User: I have two sequences, and I want to learn what makes the second a better partner for the first.
Target, endolysin: MDVKPFFDAAREIAGGKLTQAQVDELNKVINNTLAPSEVNISDLGVDLIRQFEGLRTSAYPDSVGVWTIGYGTTRYPNGVAVKKGDTCTEAQAKAYMKNDLQKFVRAVNKLVTVPLKQTQFDALVSLVYNIGETAFAGSTLLKKLNAKDYAGAADQFLVWNKGRVKGVLQVIPGLTNRRKAEKKYFEQ
Starting binder, a 67-residue minibinder: DEEEKYRKLMFHMFRIVARFNKKKAIKFFMKALRKQGVKVTAKSLEDILKIKDPKKAQKEFLKLFNQ
Where do they meet?

Reply: Every structure and binding effect we discuss is computed, not measured, so real binding remains unknown. In the model, the binder's helices 1 and 2 cover a mostly nonpolar target surface running from Met1 and Phe6 through Ala10 and Ile13 to Leu26, Ile30 and Leu34. On helix 1, Tyr6, Leu9, Met10, Met13, Ile16, Val17 and Phe20 supply most of the contacts, and Arg19 forms a salt bridge with the target's Glu25. On helix 2, Lys24, Ala25 and Phe28 gather around the target's Ile13.

User: The first trial is Tyr6Trp/Leu9Tyr/Phe20Ala, all on helix 1. Should this variant bind worse than the starting design?

Reply: Yes, far worse, by prediction. Tyr6 touches the target's Met1 and Phe6, Leu9 reaches Phe6, Ile30 and Thr33, and Phe20 meets Ala14, Leu18 and Gln22. With the substitutions, the model finds no placement it trusts, so there are no new contacts to read. Loss of Phe20's large ring may contribute, but the three changes can't be separated. The starting design stays the incumbent.

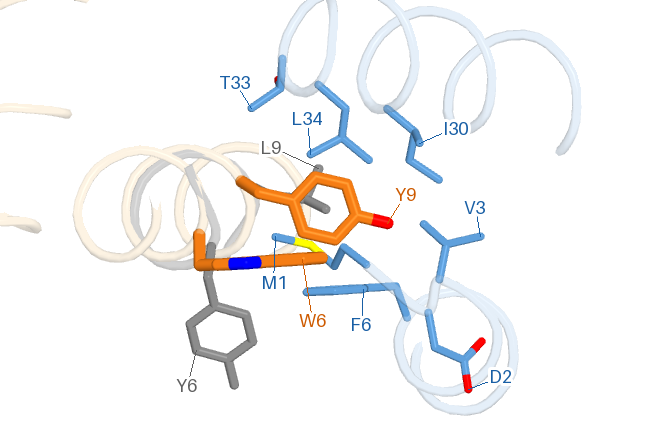
Close-up of Tyr6Trp and Leu9Tyr near the target's Met1, Phe6, Ile30 and Thr33, with the old side chain gray, the new one orange and the target's residues blue. Each close-up shows one of several predicted models, with close polar atoms joined by dashes; the description keeps to bonds found in a majority of the models.

User: Next is Val17Thr on helix 1 with Met30Ala on helix 2. If adopted, would the pair be worth keeping?

Reply: Yes, predicted binding improves, and both substitutions enter the incumbent. Thr17 keeps Val17's contacts with the target's Ala10 and Ile13, while residue 30 has no lasting target contact before or after. The binder's Phe29 now reaches Ile13. That gain is small, and the contacts don't show which substitution helps.

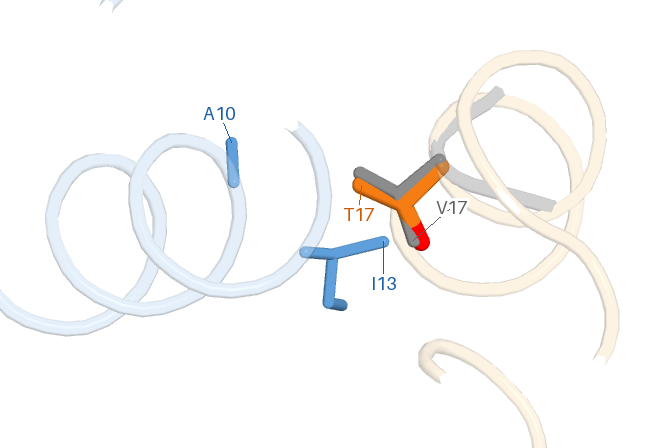
Close-up of Val17Thr beside the target's Ala10 and Ile13.

User: Could Leu9Phe/His12Arg, both on helix 1, boost predicted affinity?

Reply: No, the pair is predicted to weaken binding by a large margin, so the incumbent stands. There, Leu9 touches the target's Phe6, Ile30, Thr33 and Leu34, and His12 rests against Val29. The variant yields no reliable pose. A charged arginine is probably a poor match for Val29, though the bulkier Phe9 could equally be at fault.

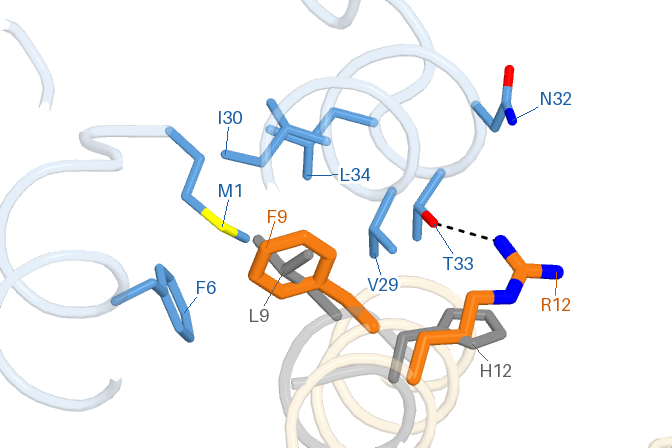
Close-up of Leu9Phe and His12Arg near the target's Phe6, Val29, Ile30 and Thr33.

User: Now Lys24Ala and Phe28Val on helix 2, plus Pro54Val on helix 4. Should this bind worse than the incumbent?

Reply: No, it is predicted to bind better, and all three substitutions are carried forward. Ala24 still touches the target's Ile13, and Val28 still touches Ala9, Glu12 and Ile13. Residue 54 has no steady target contact either way. Elsewhere, Met13 gains Ile30, and Phe20 trades Ala14 for Leu26. Smaller side chains seem sufficient at 24 and 28, although the trial doesn't divide the credit.

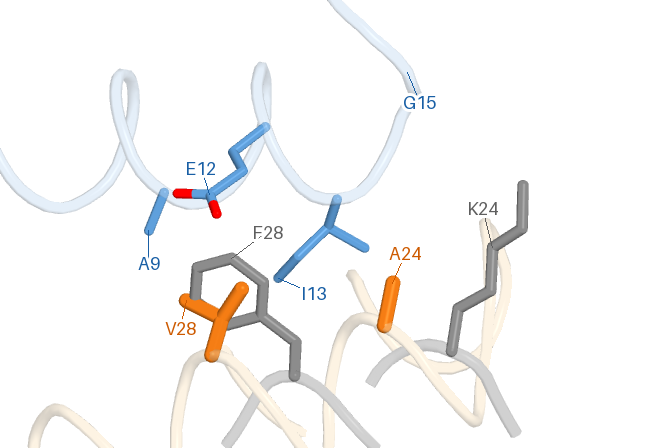
Close-up of Lys24Ala and Phe28Val near the target's Ala9, Glu12 and Ile13.

User: If Glu2Gln on helix 1 and Phe29Leu on helix 2 were adopted, would they be worth keeping?

Reply: No, predicted binding declines, and the incumbent is unchanged. Residue 2 only grazes the target's Met1 in both versions. Phe29 touches Ile13, but Leu29 holds no steady contact. Leu9 also loses Leu34, while Ile16 gains Leu26. Losing the aromatic ring at 29 is a plausible cause, not an isolated one.

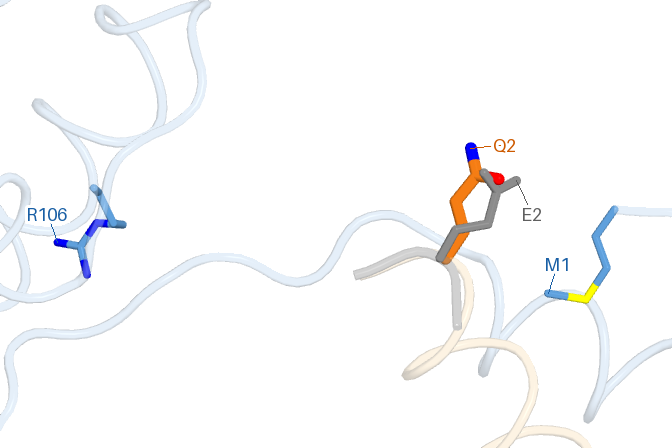
Close-up of Glu2Gln near the target's Met1 and Arg106.

User: Could Tyr6Ile/Ile16Asn on helix 1, with Asn21Gln in the loop after it, boost predicted affinity?

Reply: No, a large loss is predicted, and the incumbent stays. Before the change, Tyr6 covers the target's Met1 and Phe6, Ile16 lies against Glu25, and Asn21 touches Ile13. Afterwards the model can't place the binder with confidence. Replacing aromatic Tyr6 may hurt beside Met1 and Phe6, but any of the three could be responsible.

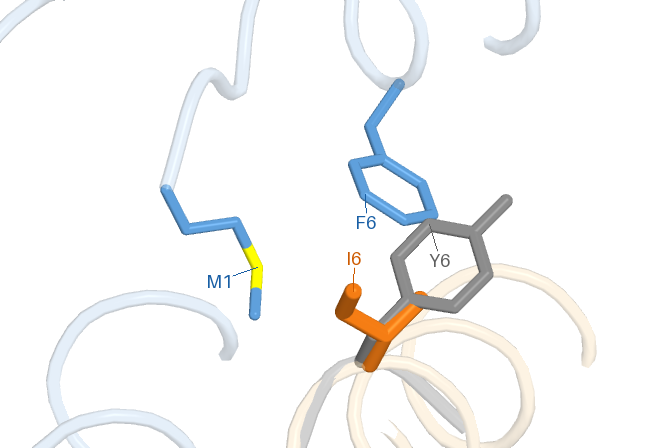
Close-up of Tyr6Ile, laid onto the earlier pose, beside the target's Met1 and Phe6.

User: Should Glu2Asp/Phe20Leu, both on helix 1, bind worse than the incumbent?

Reply: Yes, worse, according to the model, so neither is adopted. Asp2 grazes the target's Met1 just as Glu2 does. Phe20 contacts Gln22 and Leu26, whereas Leu20 keeps only Gln22. Leu9, Met13 and Asn21 each drop a contact too, and Ile16 gains Leu26. The smaller Leu20 probably covers less of the surface.

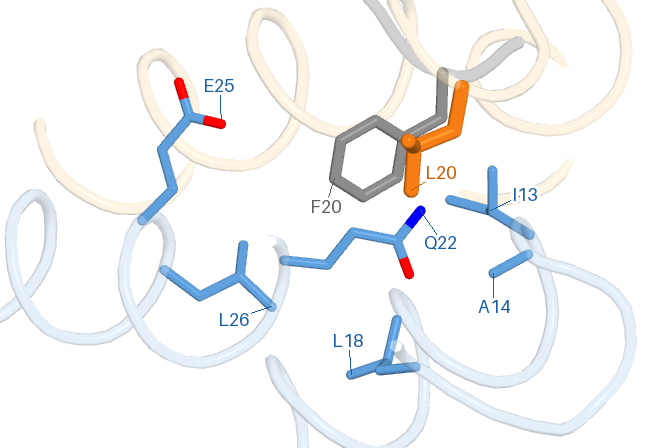
Close-up of Phe20Leu near the target's Leu18, Gln22 and Leu26.

User: Tyr6Asn/Met10Leu/Thr17Tyr changes three helix 1 positions. Would it be worth keeping?

Reply: No, predicted binding falls sharply, and the incumbent remains. It has Tyr6 on the target's Met1 and Phe6, Met10 also on Phe6, and Thr17 on Ala10 and Ile13. The variant has no dependable pose. Polar Asn6 suits the nonpolar Met1 and Phe6 poorly, and Tyr17 is much larger than Thr17; either could matter.

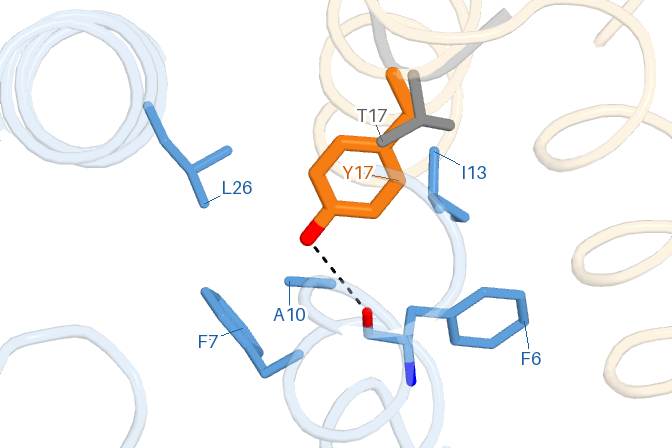
Close-up of Thr17Tyr near the target's Ala10 and Ile13.

User: Could Ala24Lys/Val28Tyr on helix 2 boost predicted affinity?

Reply: No, weaker binding is predicted, and the incumbent keeps Ala24 and Val28. Both new residues retain their predecessors' contacts: Ile13 for residue 24, and Ala9, Glu12 and Ile13 for residue 28. The shifts are elsewhere: Leu9 loses Leu34, Met13 loses Ile30, and Phe20 swaps Leu26 for Ala14 and Leu18. Bulky Tyr28 may disturb the fit, but this trial alone can't separate it from Lys24.

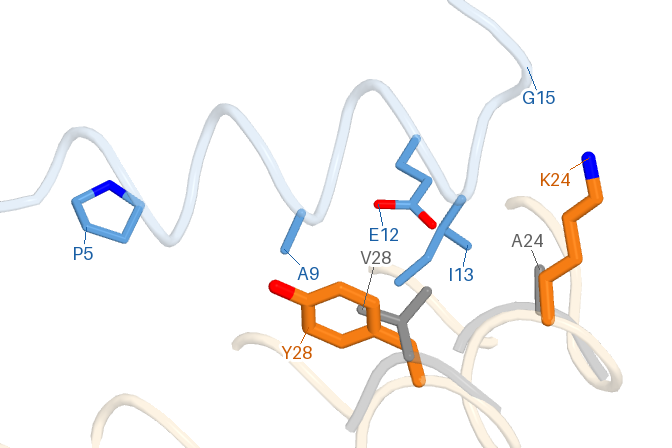
Close-up of Ala24Lys and Val28Tyr near the target's Ala9, Glu12 and Ile13.

User: Should Ile16Ala on helix 1 with Phe29Tyr on helix 2 bind worse than the incumbent?

Reply: No, better, by prediction, and both join the incumbent. Ile16 lies against the target's Glu25; Ala16 makes only light contact with Glu25, Leu26 and Val29. Tyr29 keeps Phe29's contact with Ile13. Met13 gains Val29 and Phe20 gains Leu18, but Lys5 loses a side-chain hydrogen bond to Leu34's backbone, and His12 and Asn21 each lose a contact. Perhaps the smaller Ala16 gives its neighbors room.

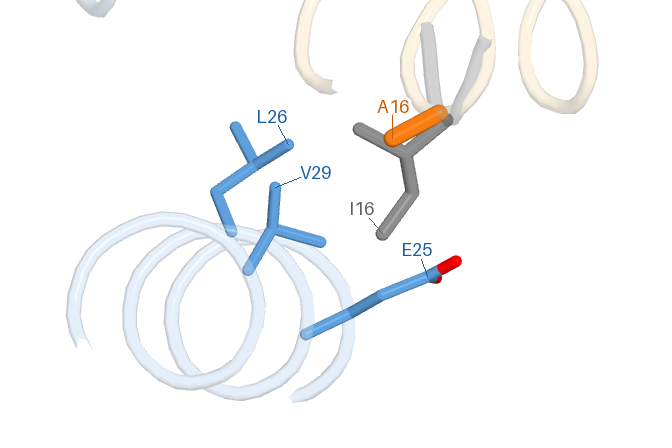
Close-up of Ile16Ala near the target's Glu25, Leu26 and Val29.

User: If Met13Ile/Phe20Ser on helix 1 were adopted, would it be worth keeping?

Reply: No, a large drop in binding is predicted, and the incumbent holds. Met13 touches the target's Phe6, Leu26, Val29 and Ile30; the binder's new Ile13 misses only Val29. Phe20 covers Leu18, Gln22 and Leu26, while Ser20 has no steady contact. The small, polar serine looks the likelier culprit, though the two were changed together.

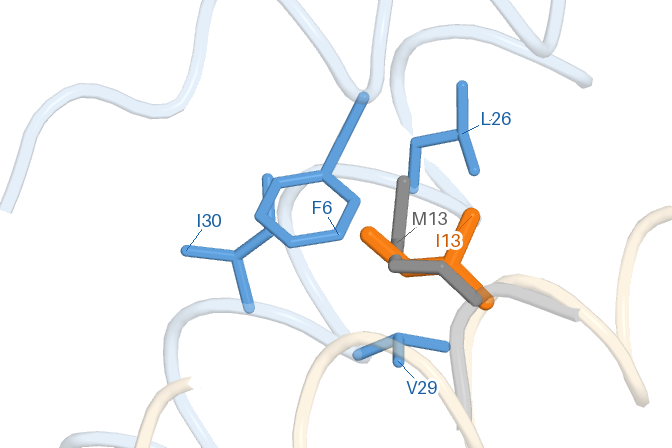
Close-up of Met13Ile near the target's Phe6, Leu26, Val29 and Ile30.

User: Could Tyr6Phe on helix 1 with Ala24Lys on helix 2 boost predicted affinity?

Reply: No, predicted binding stays about level, and the incumbent is retained. Phe6 keeps Tyr6's contacts with the target's Met1 and Phe6, and Lys24 keeps Ala24's contact with Ile13. Asn21 gains Ile13. The hydroxyl at position 6 seems dispensable as long as the ring remains.

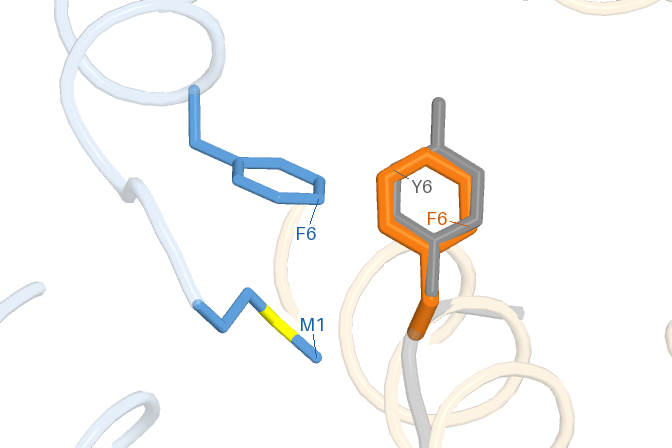
Close-up of Tyr6Phe beside the target's Met1 and Phe6.

User: Should Met13Asn/Ala16Val on helix 1, with Val28Glu on helix 2, bind worse than the incumbent?

Reply: Yes, far worse in the predictions, so nothing is adopted. Asn13 keeps only the target's Phe6 of Met13's four contacts. Val16 presses more firmly on Glu25, Leu26 and Val29, and His12 gains Val29. Glu28 loses Ala9 and brings its negative charge close to the target's Glu12. That repulsion and the polar Asn13 are both plausible causes.

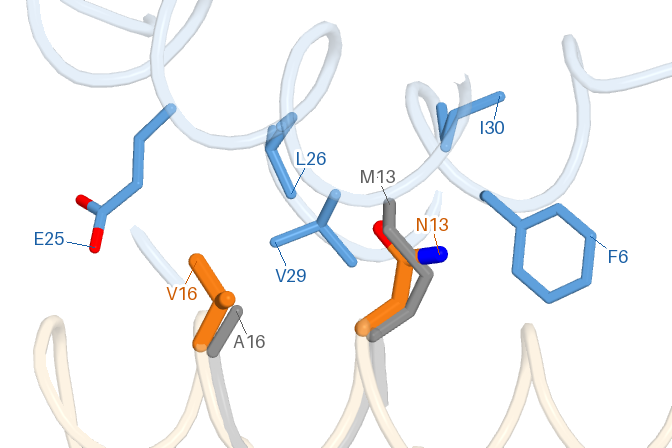
Close-up of Met13Asn and Ala16Val near the target's Phe6, Glu25, Leu26, Val29 and Ile30.

User: Would Asn21Met in the loop and Ala25Gly on helix 2 be worth keeping?

Reply: No, predicted binding drops heavily, and the incumbent stays. Met21 improves on Asn21's light touch, reaching the target's Ile13 and Ala14. Gly25, however, only brushes Ile13, where Ala25 sits firmly. Ala24 loses Ile13 and Val28 loses Ala9, while His12 gains Thr33. Glycine tends to loosen helices, which may outweigh Met21's gains.

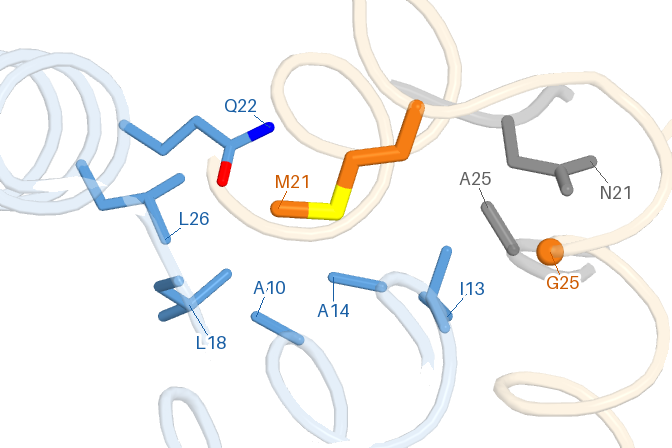
Close-up of Asn21Met and Ala25Gly near the target's Ala10, Ile13 and Ala14.

User: Could Leu9Gln on helix 1 with Tyr29Met on helix 2 boost predicted affinity?

Reply: No, much weaker binding is predicted, leaving the incumbent in place. Leu9 touches the target's Phe6, Ile30, Thr33 and Leu34, and Tyr29 touches Ile13. No trustworthy pose emerges for the variant. Polar Gln9 is a poor match for that largely nonpolar patch, but Met29 may contribute.

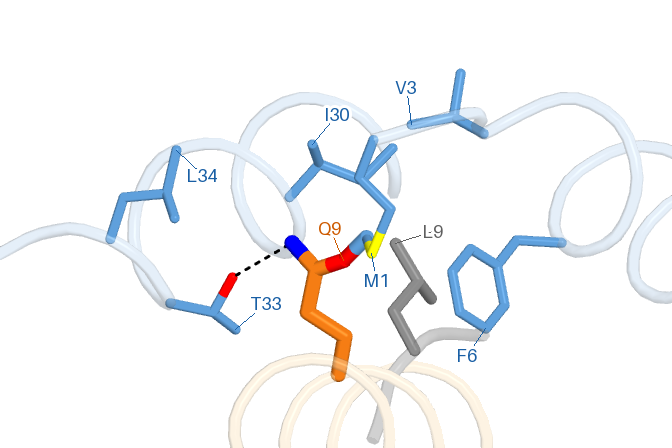
Close-up of Leu9Gln near the target's Phe6, Ile30, Thr33 and Leu34.

User: Should Ala24Lys on helix 2 with Ser44Gln on helix 3 bind worse than the incumbent?

Reply: No, about the same, by prediction, so the incumbent stays. Lys24 and Ala24 both touch the target's Ile13, and residue 44 has no steady target contact in either version. Position 24 appears to tolerate either side chain.

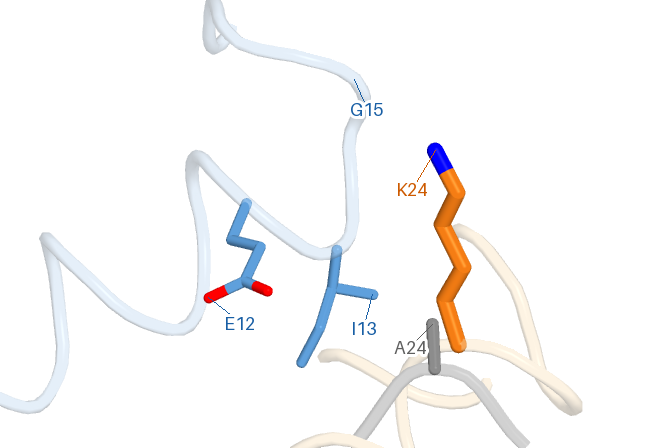
Close-up of Ala24Lys near the target's Glu12, Ile13 and Gly15.

User: Which design finishes as the best?

Reply: The incumbent from the Ile16Ala/Phe29Tyr trial, predicted to bind far better than the start. It carries Ile16Ala, Val17Thr, Lys24Ala, Phe28Val, Phe29Tyr, Met30Ala and Pro54Val.
Final binder: DEEEKYRKLMFHMFRATARFNKKAAIKVYAKALRKQGVKVTAKSLEDILKIKDVKKAQKEFLKLFNQ

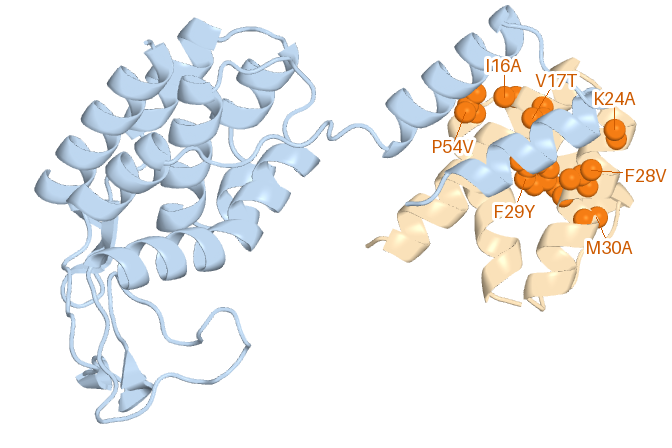
The whole final complex, with the target pale blue, the binder pale orange and the side chains that differ from the start shown as orange spheres.

User: So what does this target want from a binder?

Reply: The predictions favor a nonpolar helix 1 face: tyrosine or phenylalanine at 6 for Met1 and Phe6, leucine at 9 for the patch from Phe6 to Leu34, methionine at 13, and phenylalanine at 20 for Leu18, Gln22 and Leu26. Every replacement tried at 9, 13 or 20 came in a losing combination, so the pattern is suggestive, not proven. Small residues suit 16 and 17. Arg19's salt bridge with Glu25 is worth retaining, though it was never tested.

Around the target's Ile13, the predictions favor alanine at 25, compact valine at 28 and an aromatic at 29 on helix 2; alanine or lysine serves at 24. Avoid polar residues at 6, 9 and 13, a shrunken side chain at 20, bulk at 17 and 28, and negative charge near Glu12. These warnings all come from joint substitutions, so single changes would be the natural way to test them.